# Fitting a helical minibinder to a hydrophobic surface with acidic edges on YlbF

This site on the *Streptococcus* regulatory protein YlbF poses a problem of mixed chemistry. Its helices display leucine, isoleucine, valine and alanine right beside acidic and other polar side chains. A binder has to cover the greasy surface without stripping water from polar groups that it cannot pair.

Target sequence: MLIIDDQLLELDDTIEELVTAITQTEQAKTYQVAKIAFDTDESLQEMIADFTLKKTAYEQVADYAAYLPEVKDKKKVLYKLKRQLDLHPKVIAFRQAEVALQELLASVTTALAQAVSPKVFVDTGLPLAPHKAPHKKNGSTIRESDEHDQ

Starting binder, 67 residues: DSEMEVLKEFYEPLKKLQDLMKRYYIRRKKKDDEGDDDEEKEFVIIVFKRLFKHLAKLLFGPPKRDF

The two are predicted to dock like this:
Amino acid sequence: MLIIDDQLLELDDTIEELVTAITQTEQAKTYQVAKIAFDTDESLQEMIADFTLKKTAYEQVADYAAYLPEVKDKKKVLYKLKRQLDLHPKVIAFRQAEVALQELLASVTTALAQAVSPKVFVDTGLPLAPHKAPHKKNGSTIRESDEHDQ
Amino acid sequence: DSEMEVLKEFYEPLKKLQDLMKRYYIRRKKKDDEGDDDEEKEFVIIVFKRLFKHLAKLLFGPPKRDF
């Protein structure tokens, strides 16, 4: 149920401001550079297309690999090509940039979720018991976590 | 001081959105008069869907590779 009013529009505008700020980070810039390098490397794109073609063909006969040497050889070729792709410098750089950006976005989403969740703690633990354990079995290390970097 | 400037460039819109989410969430709870965990989760999901919709535009839409 979407409610369109001035506060919802202000919320969306602020989301766009945050998105713009994220694009100025080193993580986002590195991601965009790595993606362009990945997308525009003709040799790499040909390797990916070749891998995709061989993978599709192999999947049609994969059940016979245990007792047909030619199918087993196709499996070996396919996995060797996949390893070459996984070790390609531009693939590694792009995947590393993806991980870095994903970690930044996870921090952002955690901070936004905590903005709402800590309010629930305040509502339940008034003056003397302000915190709760989210995991009733493993929520034992709550108190030591607020000693930050310095 | 460069550490503070980097945090300000990113931290200020993050903080502004946090404050808006708190204010908007409180307004929704008053209207619904139900005020439970399901409302909190639904609101957060709406914000995340909008956030990632805008991020997808910057990350150039659907993936061009699958391996």
């Amino acid at each position: 149920m979407l409610i369109i009013d001035d506060q919802l529009l202000e919320l969306d505008d602020t989301i766009e401001e945050l998105v713009t700020a994220i694009t100025q980070t080193e993580q986002a810039k590195t991601y965009q550079v790595a993606k362009i390098a990945f997308d525009t490397d003709e040799s790499l794109q040909e390797m990916i297309a070749d891998f995709t073609l061989k993978k599709t063909a192999y999947e049609q006969v994969a059940d016979y690999a245990a007792y047909l040497p030619e199918v087993k050889d196709k499996k070996k070729v396919l996995y060797k090509l996949k390893r070459q792709l996984d070790l390609h410098p531009k693939v590694i750089a792009f995947r590393q940039a993806e991980v870095a950006l994903q970690e930044l976005l996870a921090s952002v989403t955690t901070a936004l979720a905590q903005a709402v969740s800590p309010k629930v703690f305040v509502d339940t633990g008034l003056p003397l018991a302000p915190h709760k354990a989210p995991h009733k079995k493993n929520g034992s290390t709550i108190r030591e976590s607020d000693e930050h970097d310095q | 001081d460069s550490e503070m400037e980097v945090l300000k460039e990113f931290y200020e819109p993050l903080k502004k959105l946090q404050d808006l989410m708190k204010r908007y969430y409180i307004r929704r709870k008053k209207k619904d008069d139900e005020g439970d965990d399901d409302e909190e989760k639904e609101f957060v999901i709406i914000v995340f869907k909008r956030l990632f919709k805008h991020l997808a535009k910057l990350l150039f839409g659907p993936p061009k590779r699958d391996f």

The binder lays two helices across the site and ends in a loop. All structures and effects described here come from computation, and none has been measured in the laboratory. Each round modifies the baseline, meaning the best design so far. Target residues are labelled as such, and all others belong to the binder.

## Round 1: M21V/E40M

M21V/E40M is predicted to destabilize the complex. Met21, on the first helix, spans target Leu112 and Val116, whereas the shorter valine reaches only the latter. On the second helix, Met40 still rests against target Val116 but cannot make the hydrogen bond that Glu40 forms with target Ser117. The pose also shifts. Either loss could be responsible, and the starting design remains the baseline.

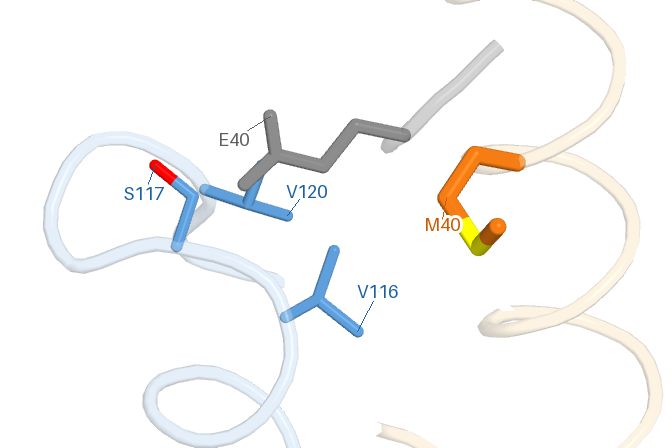
E40M beside target Val116, Ser117 and Val120, with the old side chain in gray, the new one in orange and target residues in blue. These views use one predicted model apiece and draw its polar contacts as dashes; some don't hold up in repeat predictions, and the text doesn't count them.

## Round 2: D1N

D1N leaves predicted stability essentially unchanged. It removes a negative charge at the binder's N-terminus, where neither aspartate nor asparagine makes lasting contact with the target. The substitution is not kept.

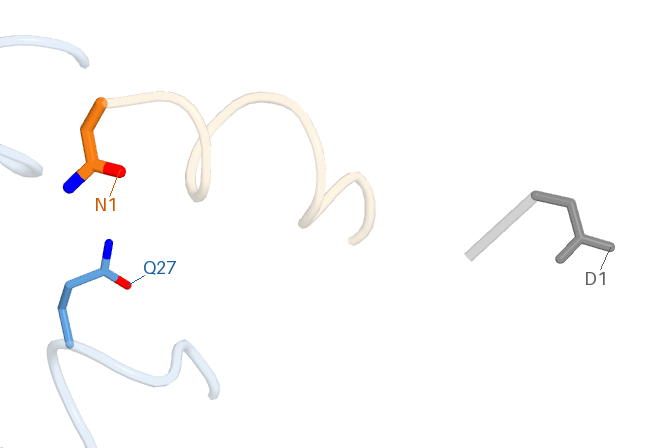
D1N with target Gln27, the old binder superimposed on the new pose.

## Round 3: L14A/L59S

Together, L14A/L59S are predicted to destabilize the complex, and both are discarded. Leu14, on the first helix, nestles among target Leu18, Ala111 and Leu112, a patch that alanine only grazes. Leu59, on the second helix, is peripheral, and serine gives up its light touch on target Leu101. Nearby, Leu55 and Leu58 lose packing while Phe60 gains some. A cavity at position 14 is a plausible cause, but the pair cannot be separated.

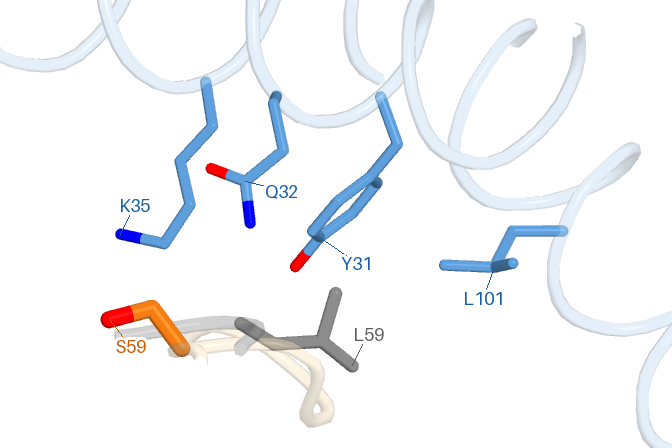
L59S with target Tyr31, Gln32, Lys35 and Leu101.

## Round 4: L14F/F67M

For L14F/F67M, the prediction is a strongly destabilized complex. Phe14 retains target Ala111 and Leu112 but loses target Leu18, and Gln18 no longer hydrogen-bonds to the backbone of target Ala111, suggesting that the ring fits poorly. In the terminal loop, Phe67 sits among target Phe38, Ile48, Phe51, Leu85 and Val91, while methionine finds no stable partner. Both substitutions may contribute, and neither is kept.

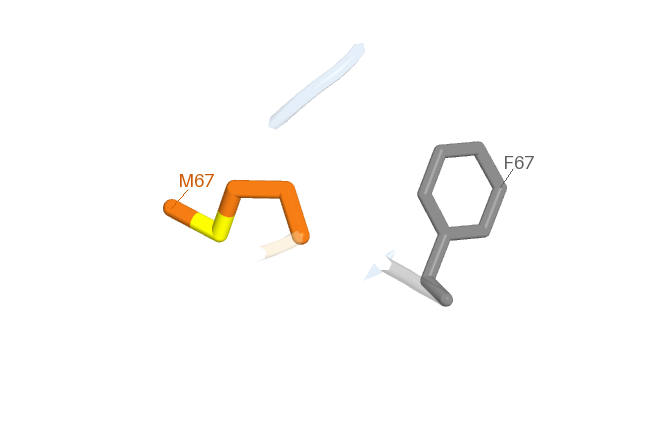
F67M, with the old binder superimposed on the new pose and no target residue near enough to draw.

## Round 5: L51M/R65M

L51M/R65M has little effect on predicted stability. Leu51, on the second helix, contacts target Ile15, and the longer methionine also reaches target Val108 and Leu112. In the loop, position 65 trades a salt bridge with target Glu98 for packing against target Arg95. The effects may cancel or may both be small, and the baseline stands.

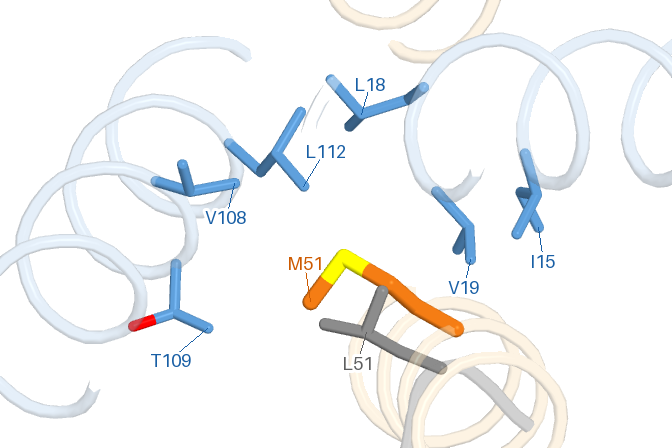
L51M amid target Ile15, Leu18, Val19, Val108, Thr109 and Leu112.

## Round 6: Q18M/F48L

With Q18M/F48L, the complex is predicted to be about as stable as before. Met18, on the first helix, stays against target Ala115 but gives up the hydrogen bond to the backbone of target Ala111. Leu48, on the second, keeps target Thr109 and loses target Leu112. Leu51 picks up target Leu18 and Val19, which may compensate. The pair is not carried forward.

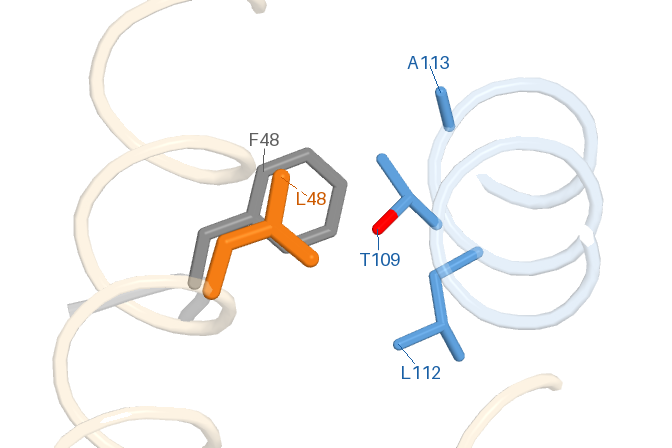
F48L beside target Thr109, Leu112 and Ala113.

## Round 7: L55W

L55W is predicted to destabilize the complex. From the second helix, Leu55 fits among target Val19, Ile22 and Leu105. Tryptophan instead lies against target Leu105 and Val108, the pose shifts, and Phe52, His54 and Leu58 all give up contacts. The indole is probably too bulky to fit without displacing its neighbours, so leucine stays.

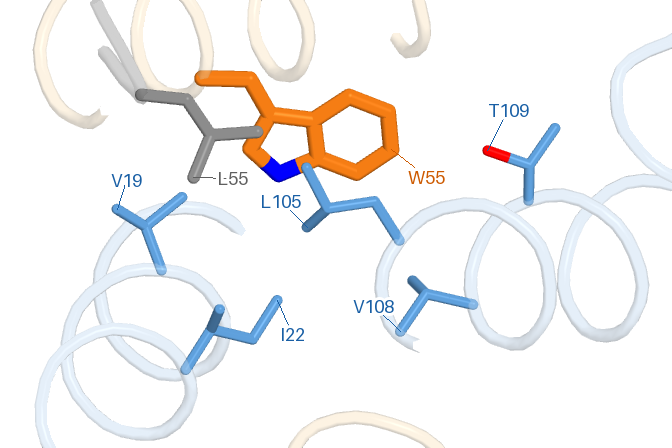
L55W among target Val19, Ile22, Leu105, Val108 and Thr109.

## Round 8: V47S/L59A

V47S/L59A gives a predicted destabilization and is dropped. Both substitutions trim second-helix side chains that only brush the target. Ser47 settles against target Leu11, while Ala59 falls out of contact. The pose shifts, and Glu40, Arg50 and His54 lose interactions. A hydroxyl against leucine may be unfavorable, or Leu59 may help seat the helix, but neither effect is isolated.

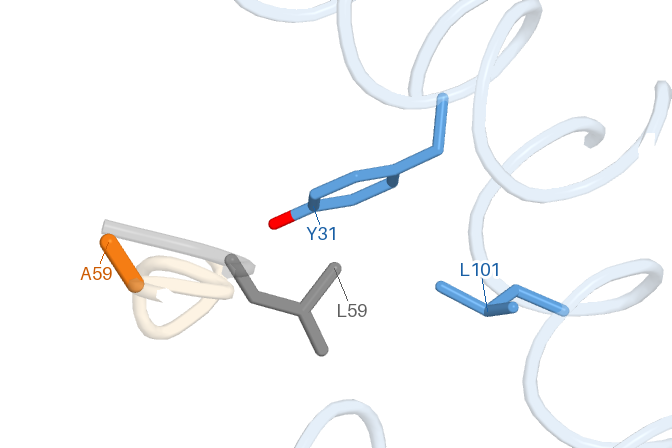
L59A with target Tyr31 and Leu101.

## Round 9: R23N/F43Y

The pair R23N/F43Y is predicted to destabilize the complex. Arg23, on the first helix, forms a salt bridge with target Glu10, whereas the short, neutral asparagine has no persistent partner. On the second helix, Tyr43 contacts target Leu11 as phenylalanine does, but brings a hydroxyl to a greasy spot. The contacts do not settle which matters more, and the baseline is unchanged.

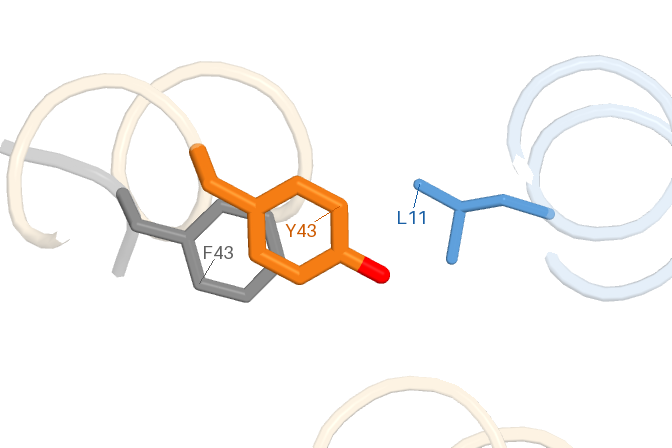
F43Y next to target Leu11.

## Round 10: F48Q/R65V

F48Q/R65V is predicted to neither stabilize nor destabilize the complex appreciably. Gln48 loses the ring's contact with target Leu112, but stays against target Thr109 and hydrogen-bonds to its backbone. Val65 exchanges the salt bridge to target Glu98 for contact with target Phe38. Each position seems to replace what it loses, and neither substitution is adopted.

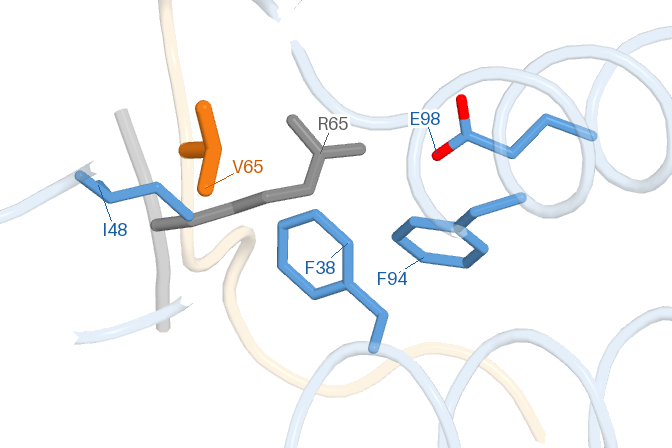
R65V with target Phe38, Ile48, Phe94 and Glu98.

## Round 11: Y24E

Y24E is predicted to stabilize the complex and becomes the new baseline. Tyr24, late in the first helix, leans on target Gln7 and Leu8. Glutamate gives up the leucine but adds a hydrogen bond to the glutamine, which probably suits this polar edge better than an aromatic ring does.

The pose also shifts. Val47 now meets target Leu11 and Phe48 meets target Ala113, while Glu40 loses target Ser117 and Phe52 loses target Thr109. Some of the benefit may come from this reseating.

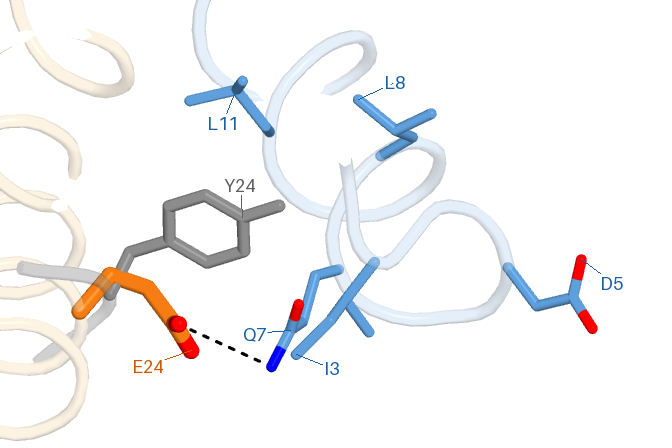
Y24E with target Ile3, Asp5, Gln7, Leu8 and Leu11.

## Round 12: P13A/K22R

Added to Y24E, P13A/K22R is predicted to stabilize the complex further, and both first-helix substitutions join the baseline. Their own contacts do not explain the gain: Ala13 meets target Glu17 and Leu18 as proline does, and Arg22, like lysine, only skims target Ala115 and Val116.

Alanine restores a backbone NH and favors helix formation, so a more regular helix is a reasonable guess, although K22R could contribute. Elsewhere, Val6 gains target Gln24 and Gln18 closes onto target Ala111, while Glu3 approaches the like charge of target Glu26.

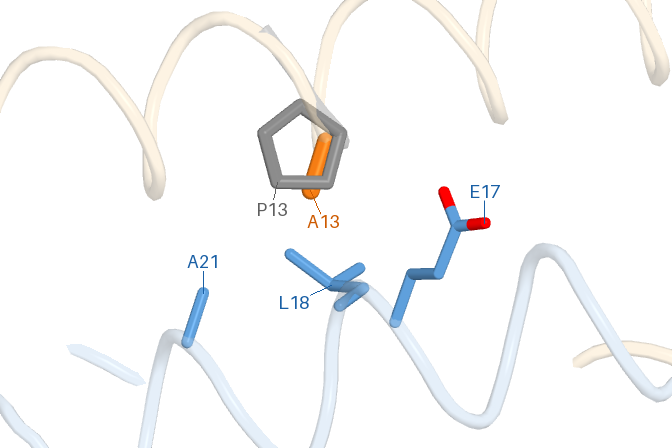
P13A beside target Glu17, Leu18 and Ala21.

## Round 13: F60Y

Predicted stability hardly moves with F60Y. At the end of the second helix, Phe60 now only grazes target Lys35, while tyrosine rests against target Tyr31. This aromatic contact at the rim apparently adds little, and phenylalanine is retained.

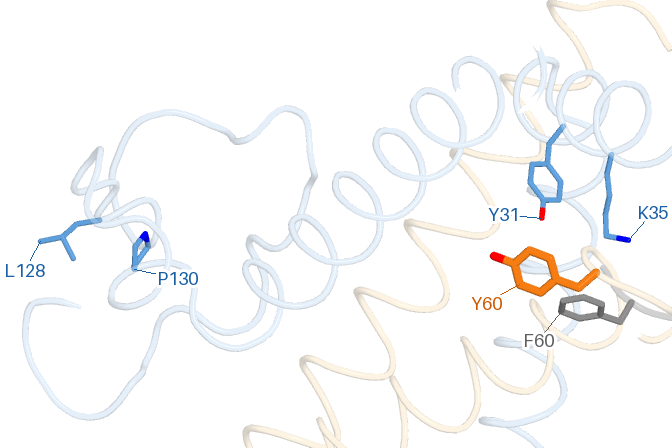
F60Y with target Tyr31, Lys35, Leu128 and Pro130.

## Round 14: R23K/L58K

R23K/L58K is predicted to be roughly neutral and is not kept. On the second helix, Lys58 preserves leucine's contacts with target Val19 and Thr23, presumably through its aliphatic stem. Lys23 keeps the positive charge but loses the salt bridge to target Glu10. That suggests the missing bridge alone does not account for round 9.

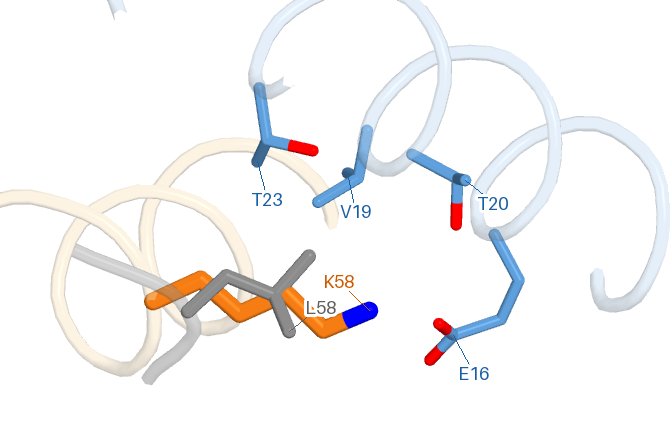
L58K beside target Glu16, Val19, Thr20 and Thr23.

## Round 15: E3K/F60Y

E3K/F60Y makes no clear difference to predicted stability, so the baseline holds. Lys3, early in the first helix, removes the negative charge near target Glu26 but scarcely reaches that residue. Tyr60 this time merely brushes target Lys35. Any repulsion at position 3 is probably weak, perhaps because water screens it.

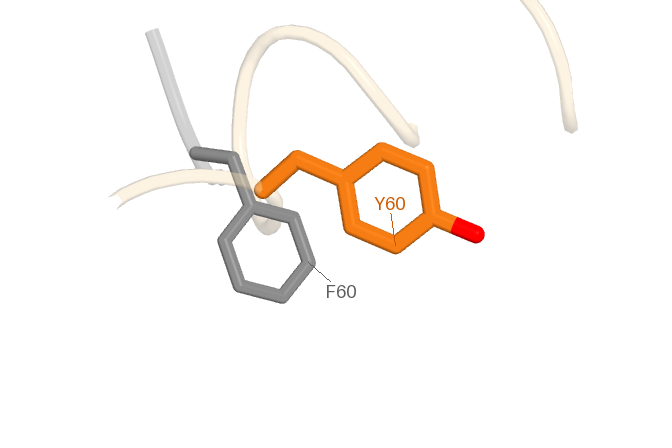
F60Y, with the old binder overlaid on the new pose and no target residue within drawing range.

## Round 16: L55V

L55V leaves the complex about equally stable in the prediction and is not adopted. Valine keeps target Leu105 but no longer reaches target Val19 or Ile22. Tryptophan loses those same contacts in round 7, so its penalty more likely comes from excess bulk.

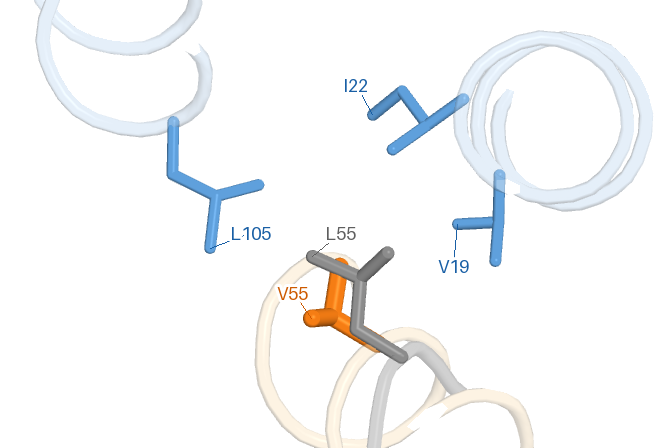
L55V with target Val19, Ile22 and Leu105.

## Round 17: Q18L/L20N

Q18L/L20N is predicted to destabilize the complex severely, and the pair is rejected. Leu18 keeps glutamine's packing but cannot hydrogen-bond to the backbone of target Ala111. Also on the first helix, Asn20 stays by target Glu10 and bonds to target Thr14, but abandons leucine's hydrophobic contact with target Leu11. Leu14 loses target Ala111 and Leu112 as well. New interactions, including a salt bridge from Arg27 to target Asp5, evidently do not make up the difference.

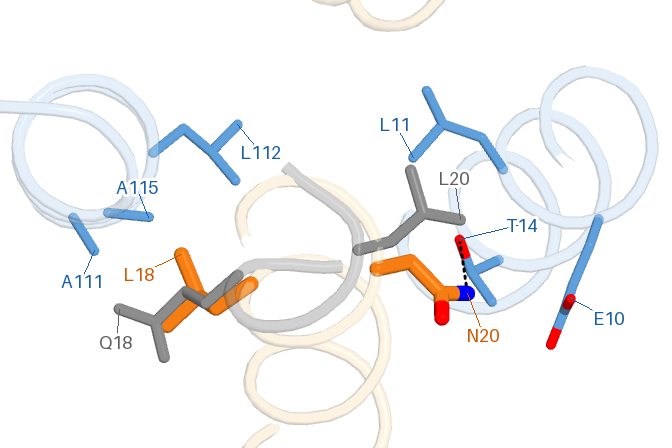
Q18L/L20N with target Glu10, Leu11, Thr14, Ala111, Leu112 and Ala115.

## Round 18: Q18L

On its own, Q18L is predicted to destabilize the complex and is not kept. The backbone hydrogen bond and the contact with target Ala115 disappear, and Leu14 again parts from target Ala111 and Leu112. Methionine also lacks that bond in round 6, yet is tolerated alongside F48L on the earlier baseline. Leucine's branched shape and the disturbance of Leu14 may therefore matter more than the bond itself. The larger penalty in round 17 points to an additional cost from L20N.

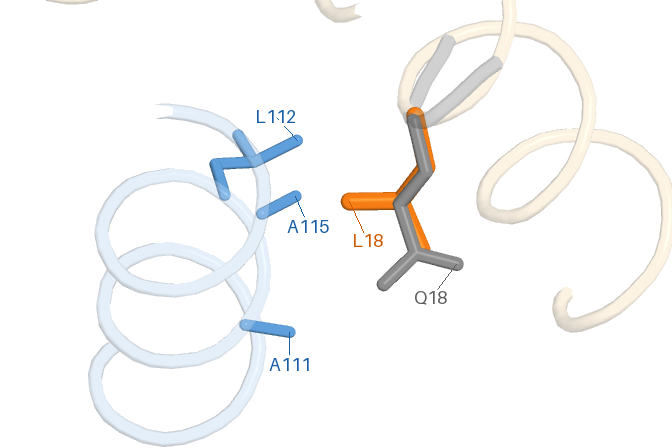
Q18L beside target Ala111, Leu112 and Ala115.

## The resulting design

The best design carries P13A/K22R/Y24E and is predicted to form a much more stable complex than the starting binder.

Final sequence: DSEMEVLKEFYEALKKLQDLMRREYIRRKKKDDEGDDDEEKEFVIIVFKRLFKHLAKLLFGPPKRDF

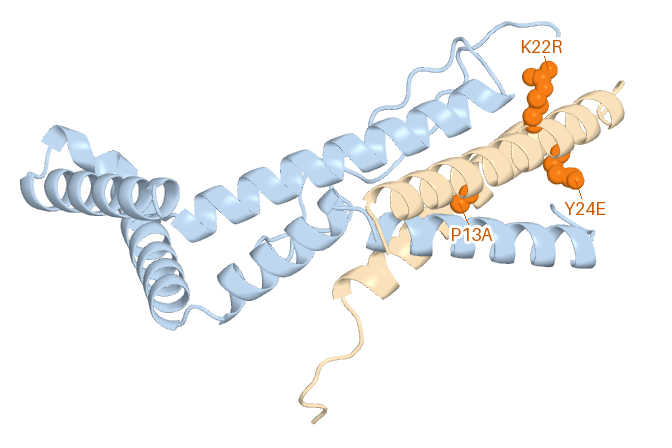
The whole final complex, with the target in pale blue, the binder in pale orange and side chains that differ from the start as orange spheres.

## What this target wants from a binder

The predictions favor two helices with a well-fitted hydrophobic face. In the confidently modelled final interface, Phe10, Leu14, Leu17, Leu20 and Met21 on the first helix cover target Leu11, Ile15, Leu18, Val108, Leu112 and Val116. Val44, Val47, Phe48, Leu51, Phe52, Leu55, Leu58 and Leu59 on the second extend that cover to target Val19, Ile22, Leu101 and Leu105. Several of these positions are never varied, so their roles rest on the model alone. The terminal loop, including Phe67, contacts the target at the start but is not part of the final interface.

At the edges, the predictions favor polar side chains with a partner: glutamate at 24 for target Gln7, and glutamine at 18 for the backbone of target Ala111. Lys16, Arg23 and Arg50 pair with target Glu17, Glu10 and Asp12, respectively. Alanine at 13 and arginine at 22 are favored as a pair, while positions 1, 3, 48, 51, 58, 60 and 65 tolerate the substitutions tried.

The predictions argue most directly against tryptophan at 55, leucine at 18 and, at least alongside the latter, asparagine at 20. With less certainty, because these substitutions come only in pairs, they disfavor resizing Leu14, shortening Met21 or Leu59, and adding a hydroxyl at 43 or 47 beside target Leu11.